The target is the deacetylase PdaC domain-containing protein from Eubacteriales.

Target sequence: MLKIEKSYIDEEYENLNCIIEYPVITNLNNNSFIEYINKKIYDDILIFKEVSEEEYMYSSYNTIILVDFKVHLNKNNIISISIIFSELYNSNKIINYINTYNFDLKRKRELLIEDIFNKAELINKNIDQKFYITKDYASIVFSSYENKDTCDIDEIKINFKDNESDISNYIKSYIME

Starting binder: EFSFRFQAFYLIFDFVSGEISADEFRQRLSELKEANSDEAERILRRYINVMIKNMENSGDDSYDEKVDVLKEFLE

In silico complex, binder last:
């Protein structure tokens, strides 16, 4: 089980407030795959922040950007994390973005939807399908870039025990049980 | 599940957007402040100031009552 720490970026500009909390996996042994994961997450944070700064820092409206995360699974060298990026712009609109991160640390690879489901082609044709994994279910996540008044995520949750014939042996061996 | 910073922002936004009443906002804000550290006051004031500024700059008088409620918490 990995130790995941919270890191912060808290910057205040005249028209933009950046309040960012993101995960960092503790890497005491200088594991290059953990370093790769941490860099992937941090680079996504920086890209979001830089795009927001270019769009909002000098606007006539005050903007808040918020980033938070959830660790959905951290067991048996398997990690699943989602990061929610929220922007308030003008007086009353929030836009949400979501990234998901699923890794097998022992095999040093990123998990794909076909690692979770035997019939992945029936669920989604996109190899870049966003999803997260818990001990009990997987969630297929559909990104929303606007039109939400809250940080709601469009998702379809597929319970492992209710759908055992569709679940891969990987899930049965390393997640369930 | 969500951090204090995330909860605080969405509470204020829910009030401004009309999803919750002023009374519900006051109650939940009080609970959130009581449950959190001294840093909570700084973060809440920061969000509230941003929302007030944006509402006042909008020129939309329908926000006036909401601005008044938010100003209670700056004092």
């Amino acid at each position: 089980m990995l130790k995941i720490e919270k890191s912060y970026i808290d910057e205040e500009y005249e028209n933009l407030n950046c309040i960012i909390e993101y995960p960092v996996i503790t890497n005491l042994n200088n594991n290059s795959f953990i370093e790769y994961i941490n860099k992937k997450i941090y680079d996504d944070i920086l890209i979001f922040k830089e795009v927001s700064e270019e769009e909002y820092m000098y606007s006539s409206y005050n903007t808040i950007i918020l980033v938070d995360f959830k660790v959905h699974l951290n067991k048996n060298n398997i990690i699943s994390i989602s990061i929610i990026f929220s922007e308030l712009y003008n007086s009353n609109k929030i836009i949400n973005y979501i990234n998901t991160y699923n890794f097998d640390l022992k095999r040093k690879r990123e998990l794909l939807i076909e690692d979770i489901f035997n019939k992945a082609e029936l669920i989604n044709k996109n190899i870049d399908q966003k999803f997260y994994i818990t001990k009990d279910y997987a969630s297929i996540v559909f990104s929303s870039y606007e039109n939400k008044d809250t940080c709601d995520i469009d998702e379809i949750k597929i319970n492992f025990k209710d759908n055992e014939s569709d679940i891969s042996n990987y899930i049965k061996s390393y997640i369930m049980e | 599940e969500f951090s204090f910073r995330f909860q605080a922002f969405y509470l204020i936004f829910d009030f401004v957007s009309g999803e919750i009443s002023a009374d519900e906002f006051r109650q939940r804000l009080s609970e959130l402040k009581e449950a959190n550290s001294d840093e909570a006051e700084r973060i809440l004031r920061r969000y509230i100031n941003v929302m007030i500024k944006n509402m006042e700059n909008s020129g939309d008088d329908s926000y006036d009552e909401k601005v008044d409620v938010l100003k209670e918490f700056l004092e």

All structures and binding effects here are model predictions, so experiments might show something different.

## Round 1

The binder's F2 rests against target K70 and I84, while its N57 and S58, in helix 3, have no stable partners. Does predicted binding go up, go down or stay flat after F2→Y, N57→K and S58→E?

Result: Up, by a lot. This design becomes the parent, the best so far and the base for further changes. Y2 adds contact with target D68. K57 and E58 both lie against target Y61 and hydrogen-bond to target S60 and S91, respectively. Longer side chains plausibly extend the interface, though no single change can take the credit.

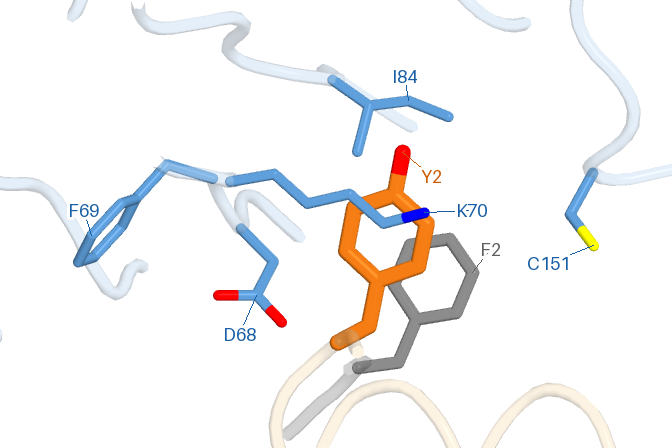
F2→Y near target D68, K70 and I84, with the old side chain gray, the new one orange and target residues blue. Dashes in these pictures mark polar contacts in a single prediction; the text follows the consensus of the predictions, so the two can differ.

## Round 2

In helix 1, binder R5 touches target Y8 and I19, hydrogen-bonding to the former. Binder M55 grazes target S91, and binder E58 engages target Y61 and S91. Would R5→W, M55→Q and E58→Q make the binder better?

Result: Probably not; it looks far worse, and the parent stays. W5 keeps only target I19, Q55 has no regular partner, and Q58 just brushes target S91. The lost hydrogen bonds may contribute, and a rigid tryptophan may be a poor substitute for flexible arginine.

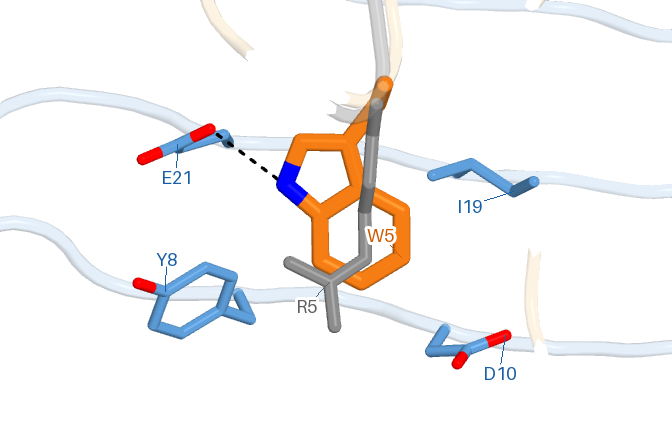
R5→W beside target Y8, D10, I19 and E21.

## Round 3

Binder Y2, in the opening loop, lies against target D68, K70 and I84. In helix 3, I43 skims target I19, and E58 meets target Y61 and S91. Do Y2→F, I43→V and E58→S make this binder stickier to the target?

Result: No, it is predicted to be much less sticky, so the parent is kept. F2 retains the tyrosine's partners, but V43 and S58 lose touch with the target, and binder N54 and K57 come off target Y61. A looser helix 3 is one possible cause, without implicating any one change.

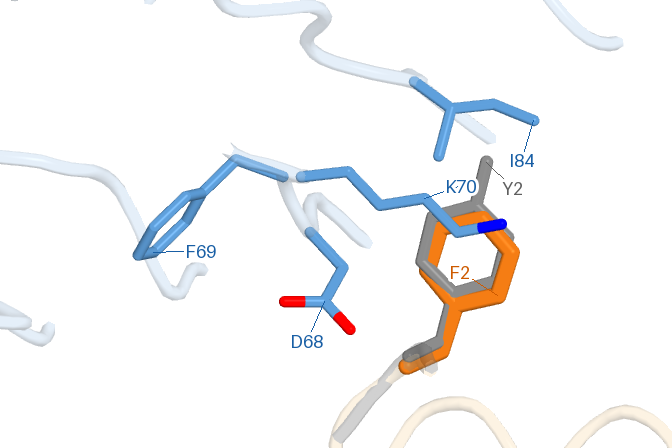
Y2→F with target D68, F69, K70 and I84.

## Round 4

Binder Y10, in helix 1, hydrogen-bonds to target S86 and N96 and touches I94 and C151. Binder N54, in helix 3, sits among target Y61, N62 and S91, bonding to the N62 backbone. Binder Y2 covers target D68, K70 and I84. Is predicted binding up, down or flat after Y2→A, Y10→M and N54→T?

Result: Down, steeply, and the changes are dropped. The binder cannot be placed reliably, so there are no new contacts to interpret. Removing aromatic rings and an amide plausibly costs both packing and hydrogen bonds.

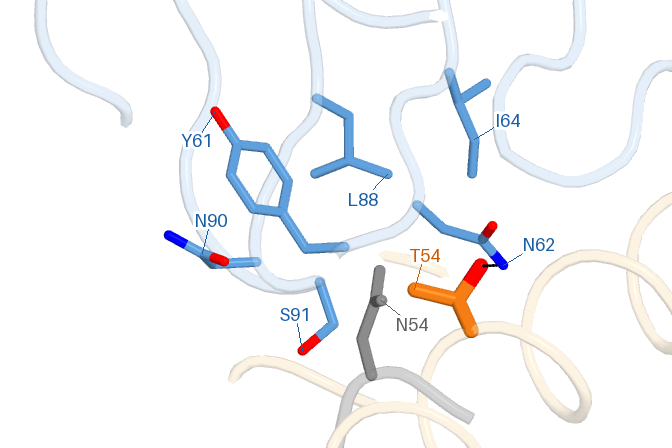
N54→T near target Y61, N62, N90 and S91.

## Round 5

Binder F9, in helix 1, covers a hydrophobic patch on the target's strands: I64, L66, L88 and I94. Binder E39 and D61 make no lasting contact. Would F9→L, E39→D and D61→P improve the binder?

Result: Probably not; it looks much worse, and the parent stands. L9 no longer reaches target I94, while binder D39 and P61 stay out of contact. Leucine may be too small for the patch, although a proline in helix 4 could also disturb the fold.

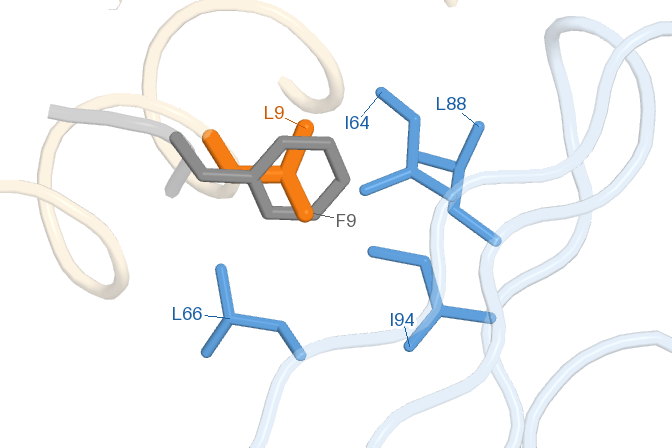
F9→L against target I64, L66, L88 and I94.

## Round 6

Binder E1 forms a salt bridge with target K70. In helix 3, M51 touches target S91, and R42 has no consistent partner in this parent. Do E1→S, R42→K and M51→F make the binder stickier?

Result: Yes, stickier by prediction, and this becomes the parent. F51 reaches target L88 as well as S91, while binder S1 and K42 have no stable contacts. The ring may cover more of the hydrophobic patch, and the salt bridge to target K70 appears dispensable.

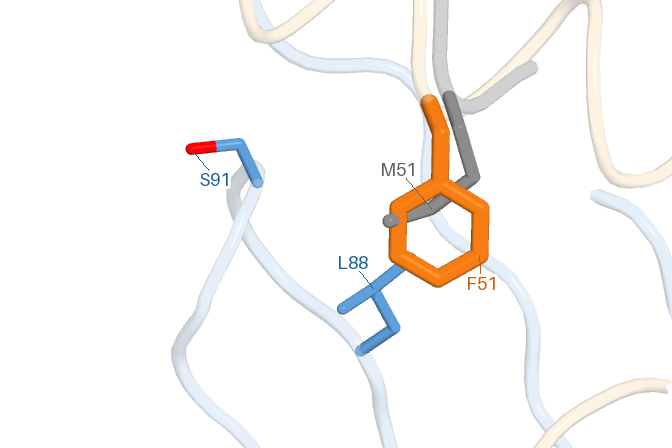
M51→F beside target L88 and S91.

## Round 7

Binder K57 leans on target S60 and Y61, and binder E58 touches target Y61 and hydrogen-bonds to S91. Binder A8, in helix 1, has no regular partner. Does predicted binding rise, fall or stay flat after A8→G, K57→N and E58→S?

Result: Roughly flat, so the parent is retained. N57 only grazes target N62, and S58 loses contact, while binder Y47 regains target L66. The long side chains at 57 and 58 may matter less than their contacts suggest, unless something else compensates.

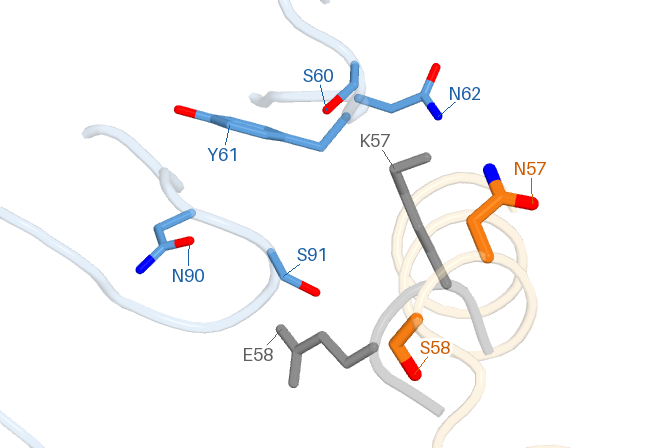
E58→S and K57→N near target S60, Y61, N62 and S91.

## Round 8

Binder F6, in helix 1, presses on target L66, D68 and I84, and binder Y2 on target D68, K70 and I84. Binder M55 touches target S91. Would Y2→H, F6→H and M55→S make a better binder?

Result: Probably not; it looks far worse and is set aside. H6 keeps the old partners and adds a hydrogen bond to target S86, but H2 scarcely reaches target I84 and S55 loses contact. Binder S3 also loses hydrogen bonds to target E21 and D68. Histidine may be too small and polar to hold this end in place.

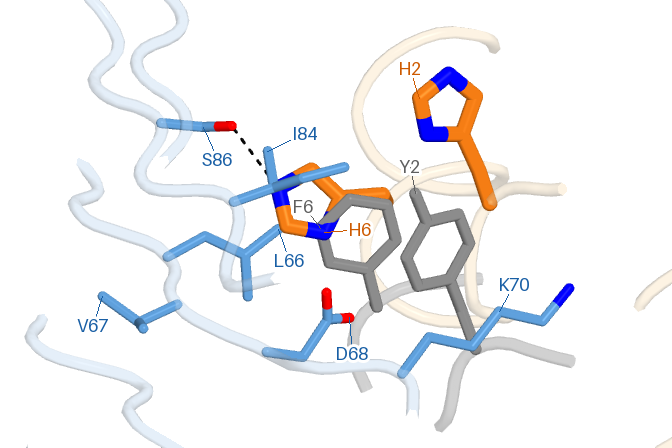
F6→H and Y2→H with target L66, D68, K70, I84 and S86.

## Round 9

Binder F13, in helix 1, nestles among target L88, N92, I94, D149 and T150. Binder Y2 still lies by target D68, K70 and I84, and binder N54 among target Y61, N62, N90 and S91. Is the binder stickier with Y2→D, F13→I and N54→F?

Result: No, it is expected to be far less sticky, and the parent stays. No dependable bound arrangement emerges, so explanations are tentative. Aspartate could repel target D68, isoleucine offers less surface, and phenylalanine cannot make asparagine's side-chain hydrogen bonds.

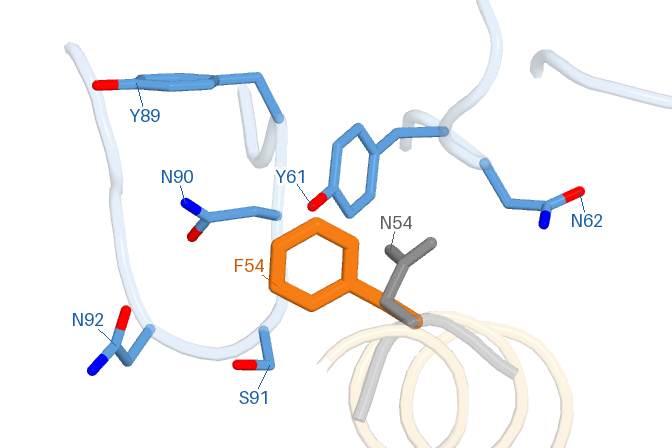
N54→F near target Y61, N62, N90 and S91, with the variant overlaid on the parent's pose.

## Round 10

Binder S3, in the opening loop, hydrogen-bonds to target E21 and D68, also using its backbone for the latter. Binder K57 and E58 together meet target S60, Y61 and S91. Up, down or flat: where does predicted binding go after S3→R, K57→S and E58→M?

Result: Far down, leaving the parent in place. The binder's position on the target becomes uncertain. Since other replacements at 57 and 58 are tolerated in round 7, suspicion falls on S3→R. Despite its complementary charge, arginine may not fit where serine does.

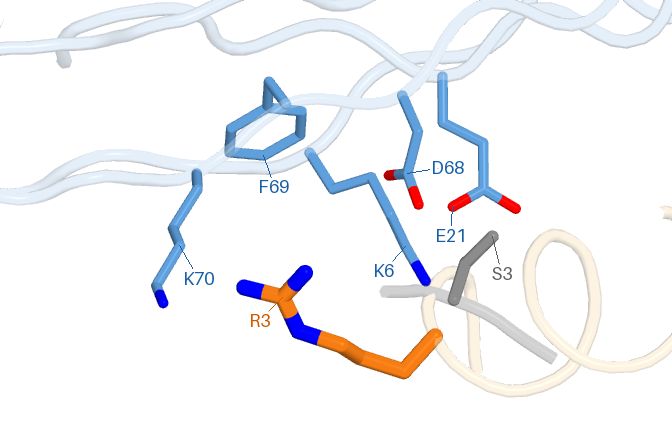
S3→R beside target K6, E21, D68 and K70.

## Round 11

Binder R46, in helix 3, forms salt bridges with target D10 and E12, hydrogen-bonds to N17 and touches I19. Binder F6 and F9 cover the target's strands around L66, I84 and L88. Would F6→D, F9→Y and R46→V make the binder better?

Result: Probably not; it looks much worse and is discarded. The binder shifts, putting D6 against target I94 and near the like charge of target D152. Y9 hydrogen-bonds to the backbone of target S91, and V46 touches target N17, I19 and I64. Repulsion and lost salt bridges likely outweigh these new contacts.

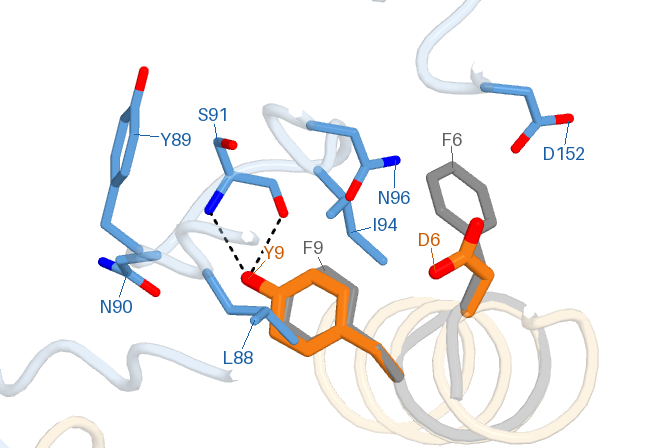
F9→Y and F6→D near target L88, S91, I94 and D152, with the parent overlaid on the variant's pose.

## Round 12

Binder F6 contacts target L66, D68 and I84, while binder F9 spans target I64, L66, L88 and I94. Binder M55 rests on target S91. Do F6→W, F9→L and M55→L make this binder stickier?

Result: No, it is modelled as much less sticky, so the parent remains. W6 loses target I84, L9 keeps only target L66, and L55 has no stable partner. All the replacements are hydrophobic, which suggests that this surface also demands the appropriate shape.

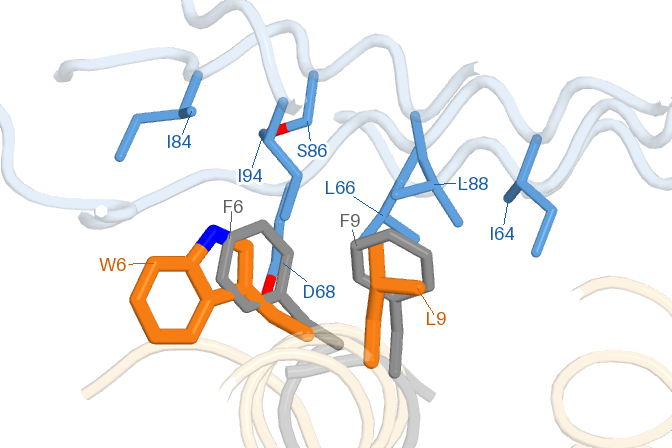
F6→W and F9→L against target I64, L66, I84, L88 and I94.

## Round 13

Binder Y63, in helix 4, hydrogen-bonds to target S91 and N92. Binder S3 bonds to target E21 and D68, and binder N54 to the backbone of target N62. Is predicted binding up, down or flat after S3→N, N54→S and Y63→L?

Result: Down, sharply, and the parent is kept. The prediction settles on no trustworthy placement. N3 and S54 remain polar, but their altered lengths may spoil hydrogen-bond geometry, and L63 has no hydroxyl to offer.

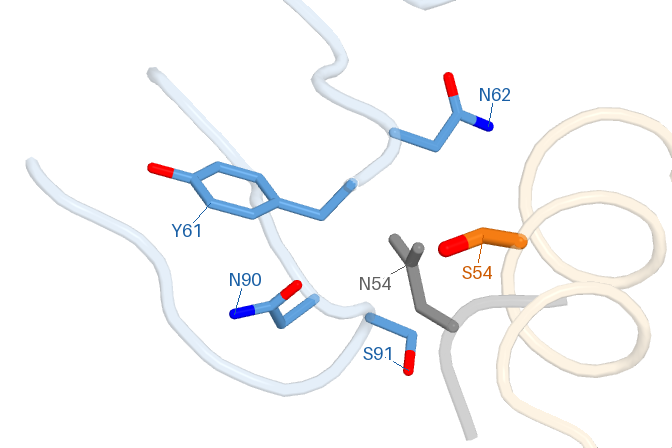
N54→S among target Y61, N62, N90 and S91.

## Round 14

In the binder's helix 1, F4 and A8 have no lasting target contacts, and S17 only brushes target D149. Would F4→W, A8→G and S17→I improve the binder?

Result: Probably, yes; it looks better and becomes the parent. I17 settles against target N92, and binder F13 gains target K148. Binder W4 and G8 remain out of contact. Isoleucine may extend the helix's packing surface, though indirect effects of the other changes cannot be excluded.

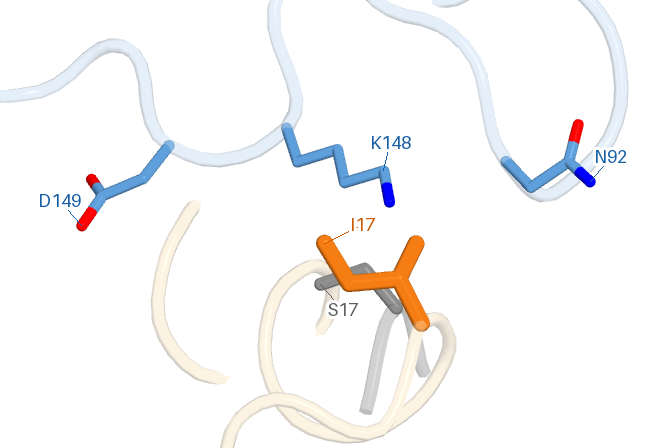
S17→I near target N92, K148 and D149.

## Round 15

Binder Y2 now touches target C151 alongside D68, K70 and I84. Binder Y10 hydrogen-bonds to target S86 and N96, and binder N54 to the backbones of target N62 and N90. Do Y2→L, Y10→A and N54→M make the binder stickier?

Result: No, it is predicted to be far less sticky, and the parent stands. The binder shifts: L2 meets target I84 and I153, A10 keeps only target C151, and M54 lies against target N62, I64, L88 and S91. Nonpolar contact apparently fails to replace the lost rings and hydrogen bonds.

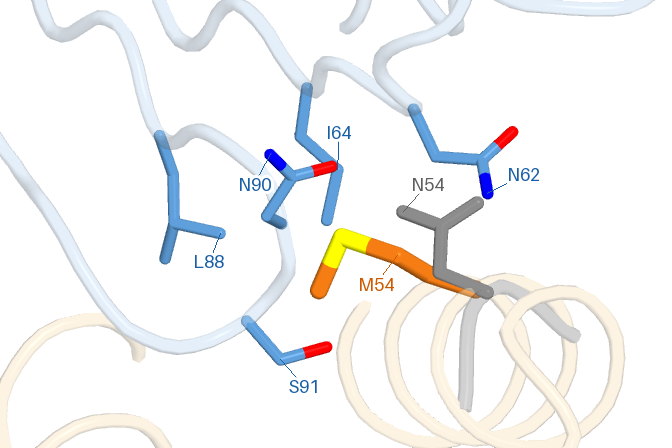
N54→M near target N62, I64, L88 and S91, with the parent overlaid on the variant's pose.

## What the predictions favor

The best design comes from round 14 and is predicted to bind far better than the start. It carries F2→Y, N57→K and S58→E from round 1, E1→S, R42→K and M51→F from round 6, and its own F4→W, A8→G and S17→I.

Final binder: SYSWRFQGFYLIFDFVIGEISADEFRQRLSELKEANSDEAEKILRRYINVFIKNMEKEGDDSYDEKVDVLKEFLE

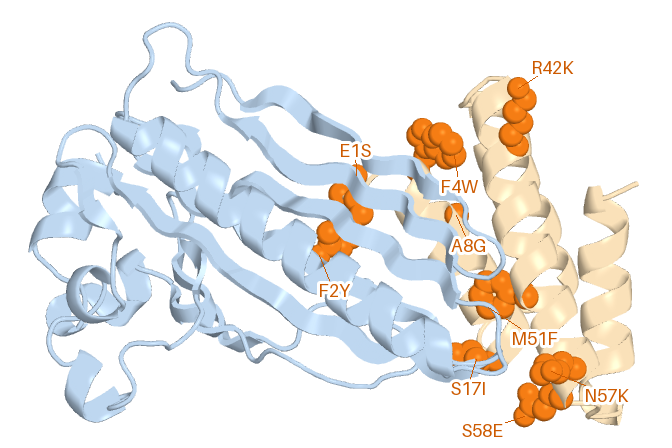
The final complex, with the target pale blue, the binder pale orange and side chains that differ from the start as orange spheres.

Because the changes always come in groups, preferences at single positions are inferences. The predictions favor an aromatic binder face, made of Y2, F6, F9, Y10 and F13, across the target's strands around L66, I84, L88 and I94. Hydrophobic additions at its edges, binder F51 and I17, each accompany a predicted gain.

Around that face, they favor polar side chains of particular lengths. Binder S3 suits target E21 and D68, the hydroxyl of binder Y10 reaches target S86 and N96, and binder N54 bonds to the target's loop backbones. Binder R46 supplies positive charge for target D10 and E12. Binder positions 57 and 58 seem more forgiving.

The predictions argue against shrinking or reshaping the central rings, placing acidic residues at binder positions 2 or 6, and replacing binder S3 or N54, even with other polar residues.